The target was a DUF4258 domain-containing protein from the Microgenomates group.

Target sequence: MKIILTKHVLKRLEERNIKGVWAKQCAKEPDFVFPAGDNKKAYLKDLGKNYLKVIIVEEGVNLVILTAYWFAKSRLKRYNPN

Starting nanobody, numbered sequentially along the chain: QVQLQESGGGLVQAGGSLRLSCAASGRTDSLYSMGWFRQAPGKEREFVATIRLSSGSTYYTDSVKGRFTISRDNAKNTVYLQMNSLKPDDTAVYYCAAADIIILRSTNDELYNYWGQGTQVTVSS

This is the structural model for those sequences.
Amino acid sequence: MKIILTKHVLKRLEERNIKGVWAKQCAKEPDFVFPAGDNKKAYLKDLGKNYLKVIIVEEGVNLVILTAYWFAKSRLKRYNPN
Amino acid sequence: QVQLQESGGGLVQAGGSLRLSCAASGRTDSLYSMGWFRQAPGKEREFVATIRLSSGSTYYTDSVKGRFTISRDNAKNTVYLQMNSLKPDDTAVYYCAAADIIILRSTNDELYNYWGQGTQVTVSS
Repeated sequence: MKIILTKHVLKRLEERNIKGVWAKQCAKEPDFVFPAGDNKKAYLKDLGKNYLKVIIVEEGVNLVILTAYWFAKSRLKRYNPN
Repeated sequence: QVQLQESGGGLVQAGGSLRLSCAASGRTDSLYSMGWFRQAPGKEREFVATIRLSSGSTYYTDSVKGRFTISRDNAKNTVYLQMNSLKPDDTAVYYCAAADIIILRSTNDELYNYWGQGTQVTVSS
């Protein structure tokens, strides 16, 4: 299994104050995963203050990081029966 | 929607064993993870264990590791919690929970969409 993070994507992550090593760690060991349509998945990892959300496409044995965002923990949807 | 029904709670002596069951019904094809939480009187609800339904991958809170085992039977849409070497501190209402996302290593109950009514487990000394 190989994690692919291109220079172009890394530059966009750095503009959001996201280190490439954090995105790779999230791809390796996510805490939870949302489906994101088609062949995309959202991998999320708790980094303390926020979750890191990494959008990934599986290409054979490779995980391709498309982008990443900080994801506020308060944005998690709770079950609300009413 | 999904309905969850727990069973198997009861009174057991310390050192004993008990097996909880949680049957899911309704739109169960939307579920990716199921788990157990517990709440003792006067305390906050705490995470016990979770299982990924597709793979059987599990995660446990530290205080139950080695004593509790979560498992699933996908044909019956049911998960189980085998509780061995029970202690008085395990006394609580145990809740089954289910999620429409894959949960691997998180203890956060906000990730779970559906909840059962709970089953009482009482461990006497």

All structures and binding effects were predicted by computer, not measured.

Round 1 made the swaps Ile103→Ser, Asn108→Trp and Tyr112→Val in the binder's CDR3 loop. Ile103 had grazed the target's Asp31 and Phe32, Asn108 had hydrogen-bonded to the target's Tyr51, and Tyr112 had no steady partner. The variant was predicted to bind far less strongly than the starting design, which remained the template, the basis for further swaps. It had no reliable pose. Replacing a small polar side chain with a bulky indole may have hurt, but the swaps could not be separated.

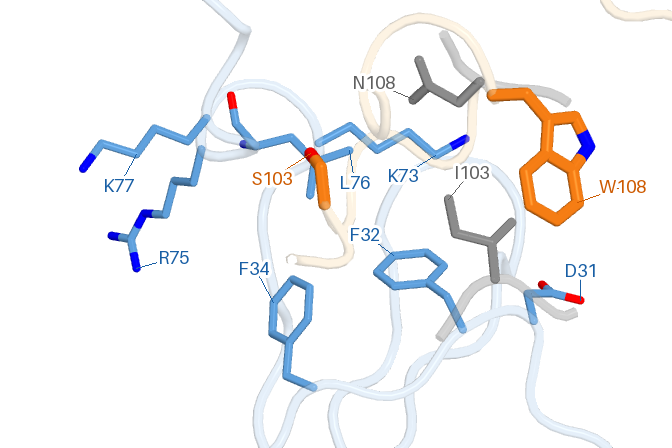
Asn108→Trp and Ile103→Ser overlaid on the earlier pose near target Asp31, Phe32 and Leu76, with old side chains gray, new ones orange and target residues blue. Each close-up shows one of several predicted models, with close polar atoms joined by dashes; some don't hold up in repeat predictions, and the text doesn't count them.

Round 2 tried Asp100→Tyr and Leu104→Val, both in CDR3. Asp100 had made no lasting contact, while Leu104 had rested on the target's Pro30 and formed a backbone hydrogen bond with its Asp31. What the pair did was boost predicted binding greatly, and the variant became the template. Tyr100 lay against the target's Tyr79, Asn80 and Pro81 and hydrogen-bonded to Asn82. Val104 kept the backbone bond and touched both Pro30 and Asp31. Elsewhere, binder Tyr32 reached target Pro35, Ile101 reached target Tyr79, and Arg105 bonded to the backbone of target Pro30. The new ring plausibly helped by engaging the target's C-terminal loop, though neither swap was tested alone.

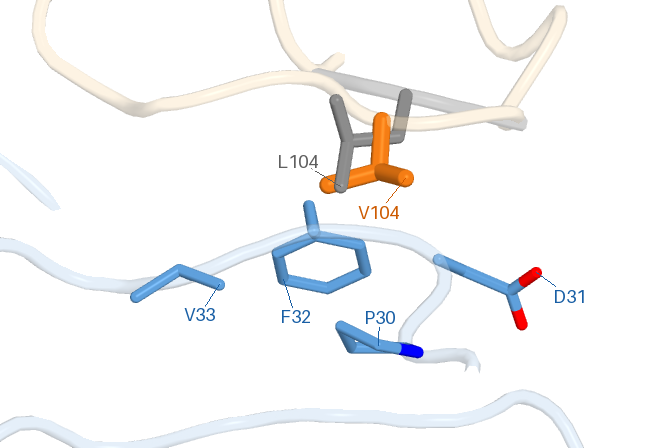
Leu104→Val beside target Pro30, Asp31, Phe32 and Val33.

Round 3 combined Ile103→Pro with Arg105→Lys. Ile103 had only brushed the target's Asp31 and Phe32. Arg105 had bonded to the target backbone at Pro30 and Asp31, and sat near the like charge of target Lys45. According to the structural model, these swaps sharply decreased binding, and no dependable pose emerged. Proline restricts the backbone, so it may have distorted the stretch that paired with the target's strand.

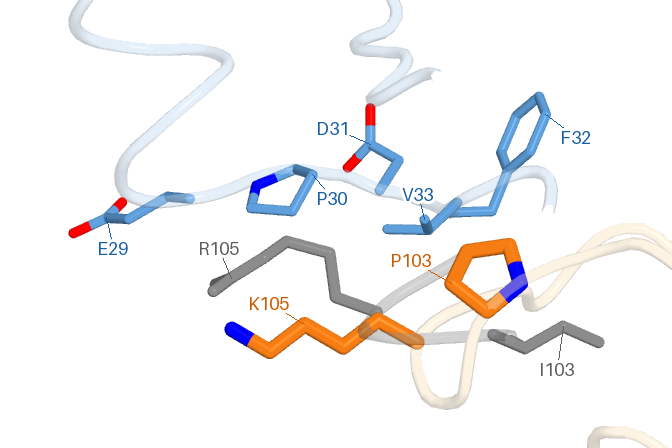
Arg105→Lys and Ile103→Pro overlaid on the template's pose, with target Glu29 to Val33.

Round 4 brought Ser55→Asp in CDR2, Val104→Leu and Arg105→Asn. Ser55 had no stable contact, whereas Val104 and Arg105 had both held the target at Pro30 and Asp31. Predicted affinity decreased relative to the template. Asp55 found no partner, and Leu104 made the same contacts as valine, but Asn105 merely grazed Asp31. Ile101 also lost target Tyr79, and Leu111 lost target Leu76. The shorter, uncharged residue at 105 was a likely contributor, since the backbone bonds there disappeared.

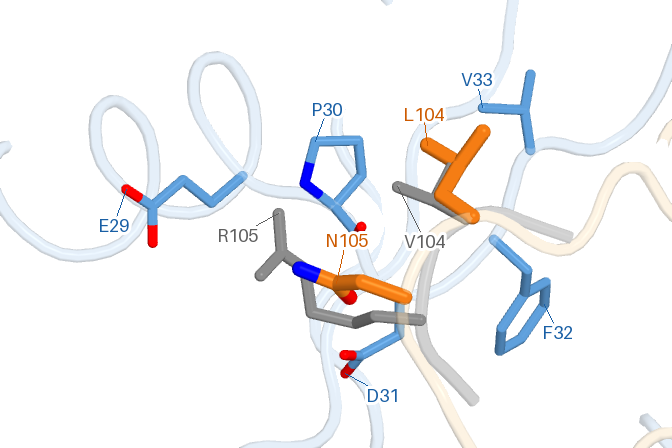
Val104→Leu and Arg105→Asn beside target Glu29 to Val33.

Round 5 paired Ile101→Pro with Arg105→Lys. Ile101 had nestled among the target's Phe32, Phe34, Pro35 and Tyr79, and Arg105 had gripped its Pro30 and Asp31. Computed affinity after the swaps stood above that of the template, so both were carried forward. Pro101 touched only Phe34, while Lys105 kept the backbone bond and packing with Asp31. The contacts did not readily explain the gain, though the close approach to target Lys45 was gone and proline may have stiffened the loop. Lysine's acceptance here pointed to Pro103 as the trouble in round 3.

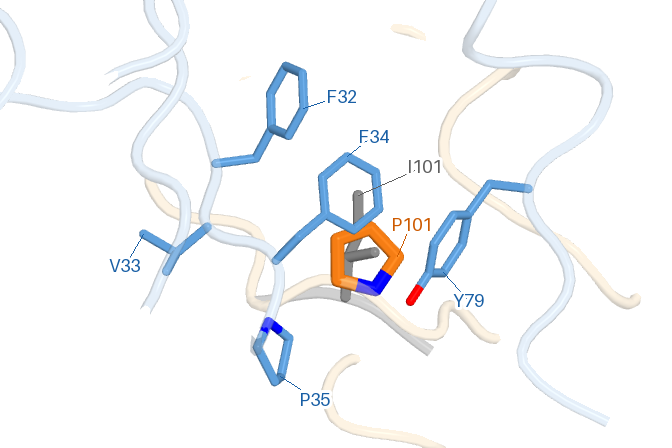
Ile101→Pro with target Phe32, Phe34, Pro35 and Tyr79.

Round 6 introduced Tyr100→Asn and Ile103→Trp. In this template Tyr100 had leaned on the target's Phe34, Pro35 and Pro81, and Ile103 had skimmed its Asp31 and Phe32. The binder bearing these swaps badly underperformed the template in the prediction and could not be placed with confidence. Asparagine lacks a ring to cover that nonpolar patch, and tryptophan may have crowded the target's strand.

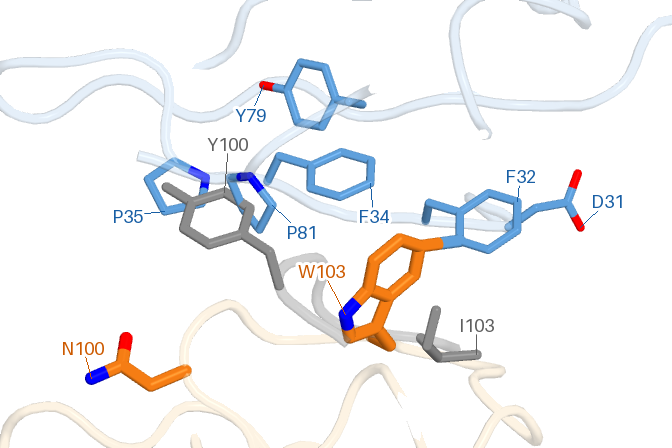
Ile103→Trp and Tyr100→Asn near target Asp31, Phe32, Phe34 and Pro81.

Round 7 made Tyr32→Phe in the binder's CDR1, along with Tyr100→Ser and Ile102→Val. Binder Tyr32 had touched target Pro35, Tyr100 had covered target Phe34, Pro35 and Pro81, and Ile102 had lain against target Val33, bonded backbone to backbone. The variant was expected to bind much less strongly than the template. The binder's new Phe32 had no steady contact, Ser100 offered only a hydrogen bond to target Asn80, and Val102 kept the backbone bond without the packing. Each position gave up nonpolar contact, which probably accounted for the drop.

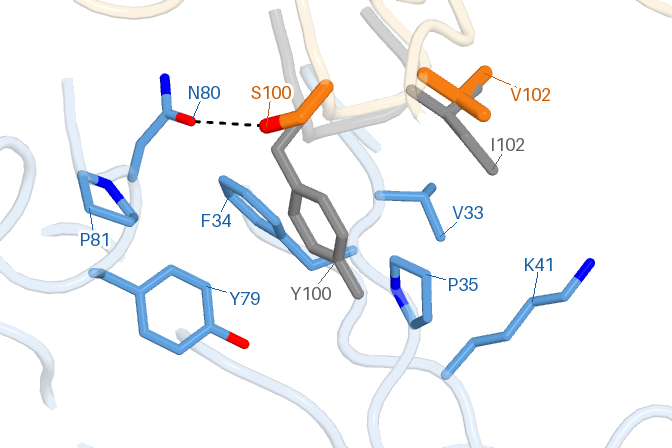
Tyr100→Ser and Ile102→Val with target Val33, Phe34, Pro35, Asn80 and Pro81.

Round 8 tested Pro101→Leu, Ile102→Phe and Ser106→Lys, at positions that had rested on the target's Phe34, Val33 and Asp31 respectively. What they did was reduce modelled binding steeply, leaving no credible pose. All three enlarged side chains along the target's strand, so crowding was a possible cause.

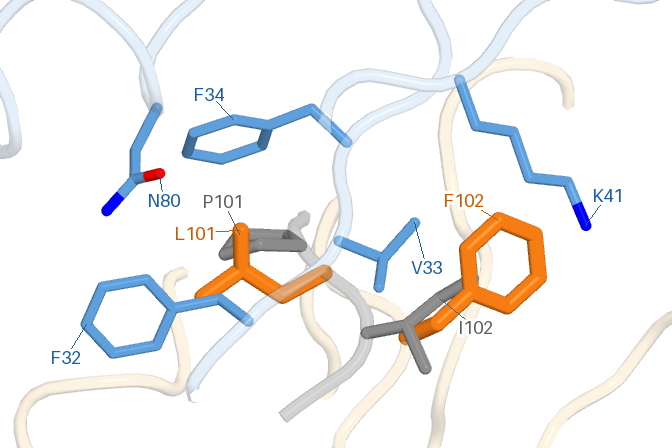
Ile102→Phe and Pro101→Leu beside target Phe32, Val33, Phe34 and Lys41.

Round 9 involved Ile102→Met, Asn113→Phe and Tyr114→Gln. Ile102 had paired with target Val33, Asn113 had lightly touched target Tyr79, and Tyr114 had no regular partner. According to the model, binding decreased greatly, and the pose was uncertain. Methionine lacks isoleucine's β-branch, which favors an extended backbone, but either of the other swaps could also have been responsible.

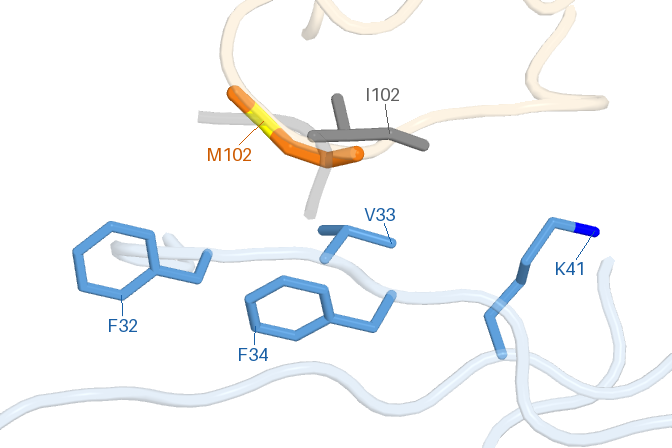
Ile102→Met near target Phe32, Val33, Phe34 and Lys41.

Round 10 turned to Asn108→Asp and Glu110→Tyr. Asn108 had hydrogen-bonded to target Tyr51, and Glu110 had lain against target Lys77. Predicted affinity roughly matched that of the template, which was retained. Asp108 kept the bond to Tyr51, and Tyr110 also bonded to it while contacting Leu76 and Lys77. However, the binder's Leu111 lost its hold on Leu76, so the changes may have cancelled out.

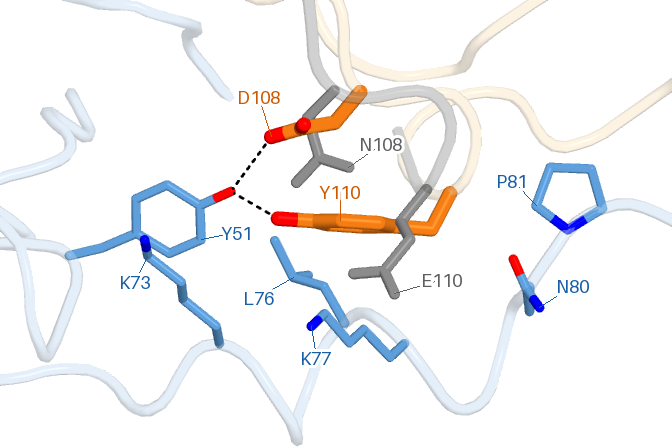
Glu110→Tyr and Asn108→Asp with target Tyr51, Leu76 and Lys77.

Round 11 made Ser30→Ala in the binder's CDR1, plus Pro101→Ala and Ile102→Leu. Ser30 had no steady contact, Pro101 had touched target Phe34, and Ile102 had sat on target Val33. Computed affinity stood far below that of the template. Ala30 remained unengaged and Ala101 still met Phe34, while Leu102 kept the backbone bond but lost the packing on Val33. As in round 7, this suggested that isoleucine's shape mattered, although losing proline's rigidity may have contributed.

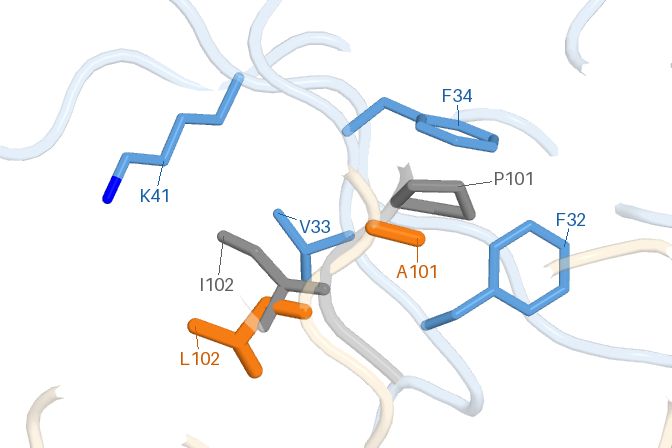
Ile102→Leu and Pro101→Ala beside target Phe32, Val33 and Phe34.

Round 12 combined the binder swaps Ser30→Phe, Tyr100→His and Lys105→Arg. Ser30 had been free of stable contacts, Tyr100 had covered the target's Phe34, Pro35 and Pro81, and Lys105 had held its Asp31. This binder was predicted to underperform the template by a wide margin, with no trustworthy pose. Arginine had served at 105 in earlier templates, so the smaller, more polar ring at 100 or the added bulk at 30 seemed likelier causes.

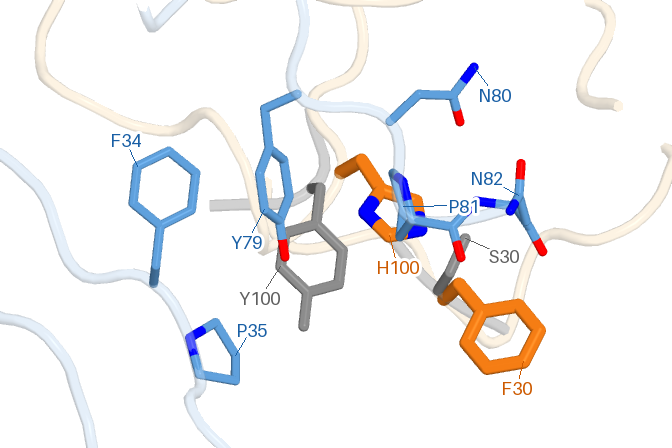
Tyr100→His and Ser30→Phe overlaid on the template's pose, with target Phe34, Pro35 and Tyr79 to Asn82.

Round 13 tried Tyr100→Ile and Ile102→Phe, replacing the residues that had met the target's Phe34, Pro35 and Pro81, and its Val33. The variant was modelled as binding far less strongly than the template and had no settled position. Both replacements were hydrophobic, which suggested that nonpolar character was not enough without the appropriate shape.

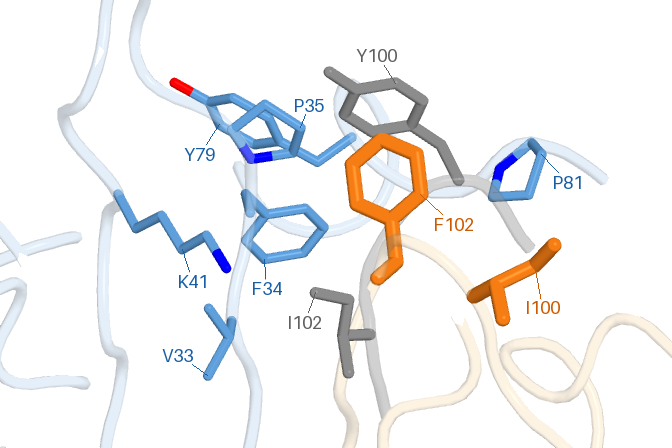
Ile102→Phe and Tyr100→Ile near target Val33, Phe34, Pro35 and Pro81.

Round 14 paired Lys105→Glu with Asn113→Tyr. Lys105 had lain against target Asp31 with a backbone bond, and Asn113 had brushed target Tyr79. The effect was to reduce predicted binding severely, and no firm pose was found. A negative charge near the target's Glu29 and Asp31 would probably be repelled, though the larger residue at 113 could have hurt too.

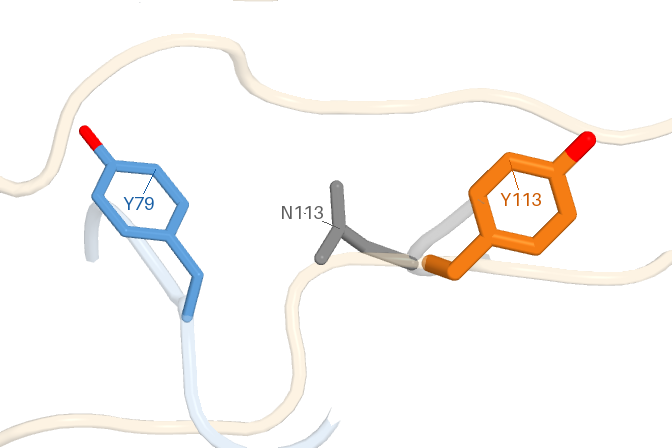
Asn113→Tyr overlaid on the template's pose beside target Tyr79.

Round 15 made the binder swaps Tyr32→Lys, Pro101→Ile and Leu111→Met. Tyr32 had touched target Pro35, Pro101 target Phe34, and Leu111 target Phe32 and Leu76. According to the structural model, binding increased, and this variant became the template. Lys32 had no steady partner, but the restored Ile101 met the target's Phe32, Phe34 and Tyr79, and Met111 spread across its Phe32, Phe34, Leu76, Lys77 and Arg78. Tyr100 gained target Asn80, Ile103 settled onto target Phe32, and Lys105 formed a salt bridge with target Glu29, while Asn108 lost its bond to Tyr51. Fuller coverage of the two phenylalanines, aided by methionine's flexible chain, was a plausible reason, though no swap was isolated.

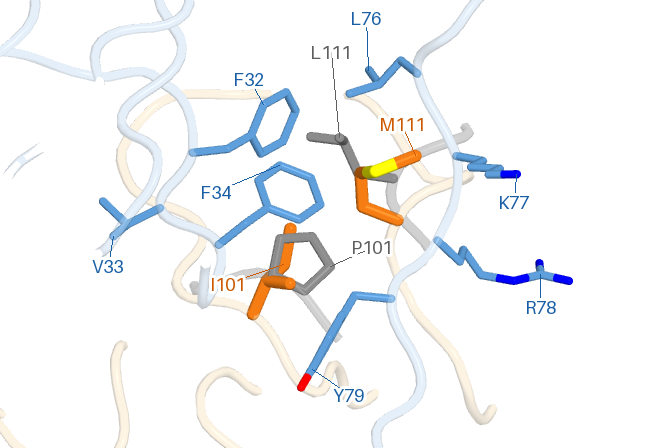
Leu111→Met and Pro101→Ile with target Phe32, Phe34 and Leu76 to Tyr79.

Round 16 introduced Glu110→Met, Tyr112→Gln and Asn113→Phe. Glu110 and Tyr112 had both grazed target Arg78, and Asn113 had hydrogen-bonded to the backbone of target Tyr79. Predicted affinity decreased sharply relative to the template, with no reliable pose. Phenylalanine's side chain cannot make that bond, and removing an acid beside the target's Lys77 and Arg78 may have added to the cost.

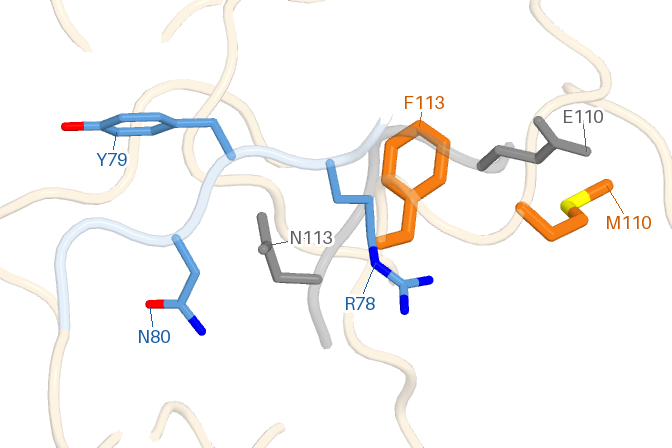
Asn113→Phe and Glu110→Met overlaid on the template's pose, with target Arg78, Tyr79 and Asn80.

Round 17 tested Tyr100→Phe and Tyr112→Pro. Tyr100 had lain along the target's Tyr79, Asn80 and Pro81 and hydrogen-bonded to Asn82, while Tyr112 had skimmed its Arg78. Modelled affinity stood far below that of the template, and the pose was unresolved. Phenylalanine lacks tyrosine's hydroxyl, and a proline next to Met111 may have bent the loop.

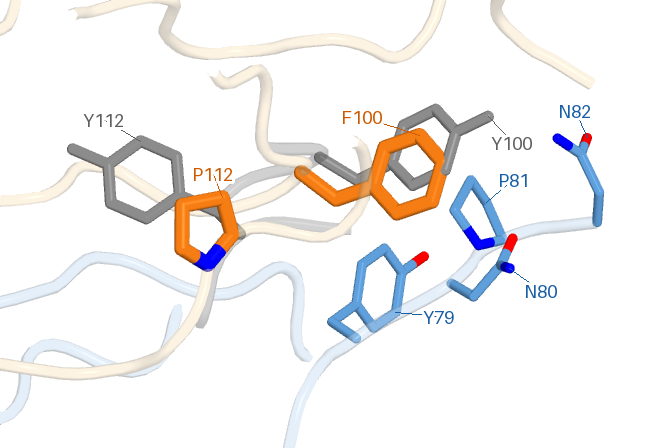
Tyr100→Phe and Tyr112→Pro overlaid on the template's pose, with target Tyr79 to Asn82.

Round 18 combined Tyr100→Phe with Lys105→Gln. Tyr100 had held the target's Tyr79 to Asn82, and Lys105 had formed the salt bridge with its Glu29. This binder greatly underperformed the template in the prediction. Phe100 preserved the packing but lost the bond to Asn82. Gln105 traded the salt bridge for bonds to the backbone of Glu29 and Asp31, and Asn113 gained contact with target Arg78. The missing hydroxyl, the missing charge or both probably explained the loss.

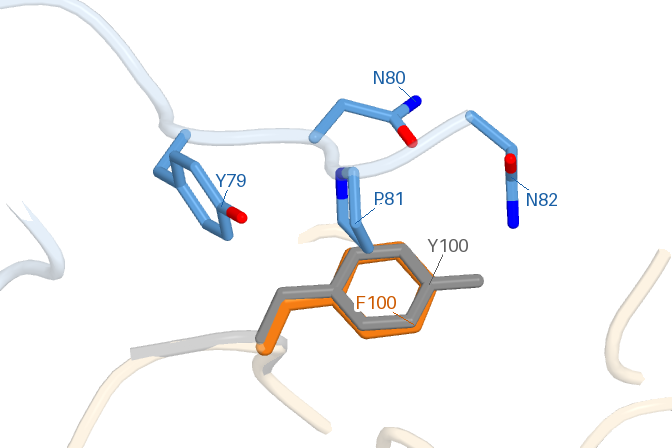
Tyr100→Phe beside target Tyr79, Asn80, Pro81 and Asn82.

Round 19 made Ile101→Trp, Ile102→Met and Glu110→Asp. Ile101 had fitted among the target's Phe32, Phe34 and Tyr79, Ile102 had paired with its Val33, and Glu110 had brushed its Arg78. The variant was predicted to bind far less strongly than the template and lacked a convincing pose. Tryptophan may have been too large for that aromatic cluster, and isoleucine was again missing at 102.

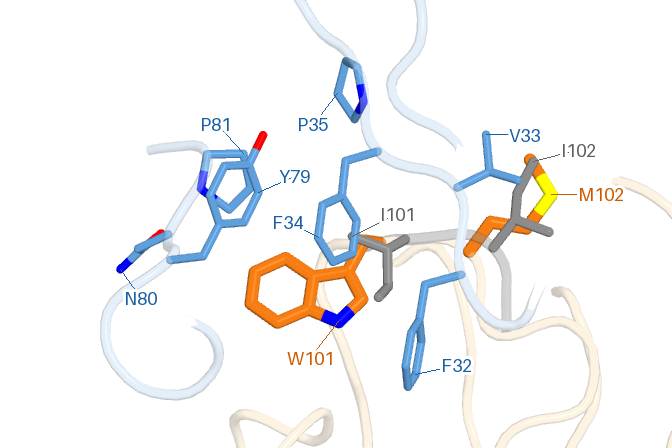
Ile101→Trp and Ile102→Met near target Phe32, Val33, Phe34 and Tyr79.

The best design was the round 15 variant, which had a confidently modelled interface and was predicted to bind far better than the start. It carried Tyr32→Lys, Asp100→Tyr, Leu104→Val, Arg105→Lys and Leu111→Met.

Final sequence: QVQLQESGGGLVQAGGSLRLSCAASGRTDSLKSMGWFRQAPGKEREFVATIRLSSGSTYYTDSVKGRFTISRDNAKNTVYLQMNSLKPDDTAVYYCAAAYIIIVKSTNDEMYNYWGQGTQVTVSS

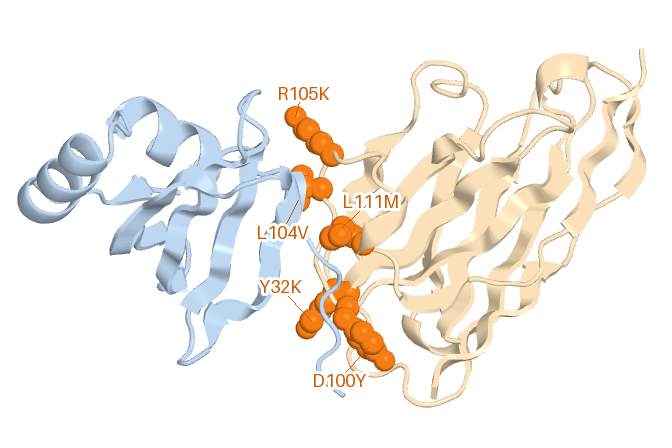
The whole final complex, with the target pale blue, the binder pale orange and side chains that differ from the start as orange spheres.

The predictions favored a CDR3 that ran along the target's Asp31–Phe34 strand, with backbone bonds from binder positions 102 and 104 to Val33 and Asp31. They favored tyrosine at 100, offering a ring for the target's Tyr79 to Pro81 and a hydroxyl for Asn82, and isoleucine at 102 against Val33. Every variant that replaced either one did far worse, though always with other swaps present. The target's Phe32 and Phe34 suited moderately sized nonpolar side chains: isoleucine or proline at 101, isoleucine at 103 and methionine at 111. Valine or leucine at 104 covered the target's Pro30, a positive residue at 105 suited the acidic patch at Glu29 and Asp31, and asparagine at 113 reached the backbone of Tyr79. On the same combined evidence, the predictions argued against aromatic bulk at 101 to 103 or 113, proline at 103 or 112, and neutral or acidic residues at 105.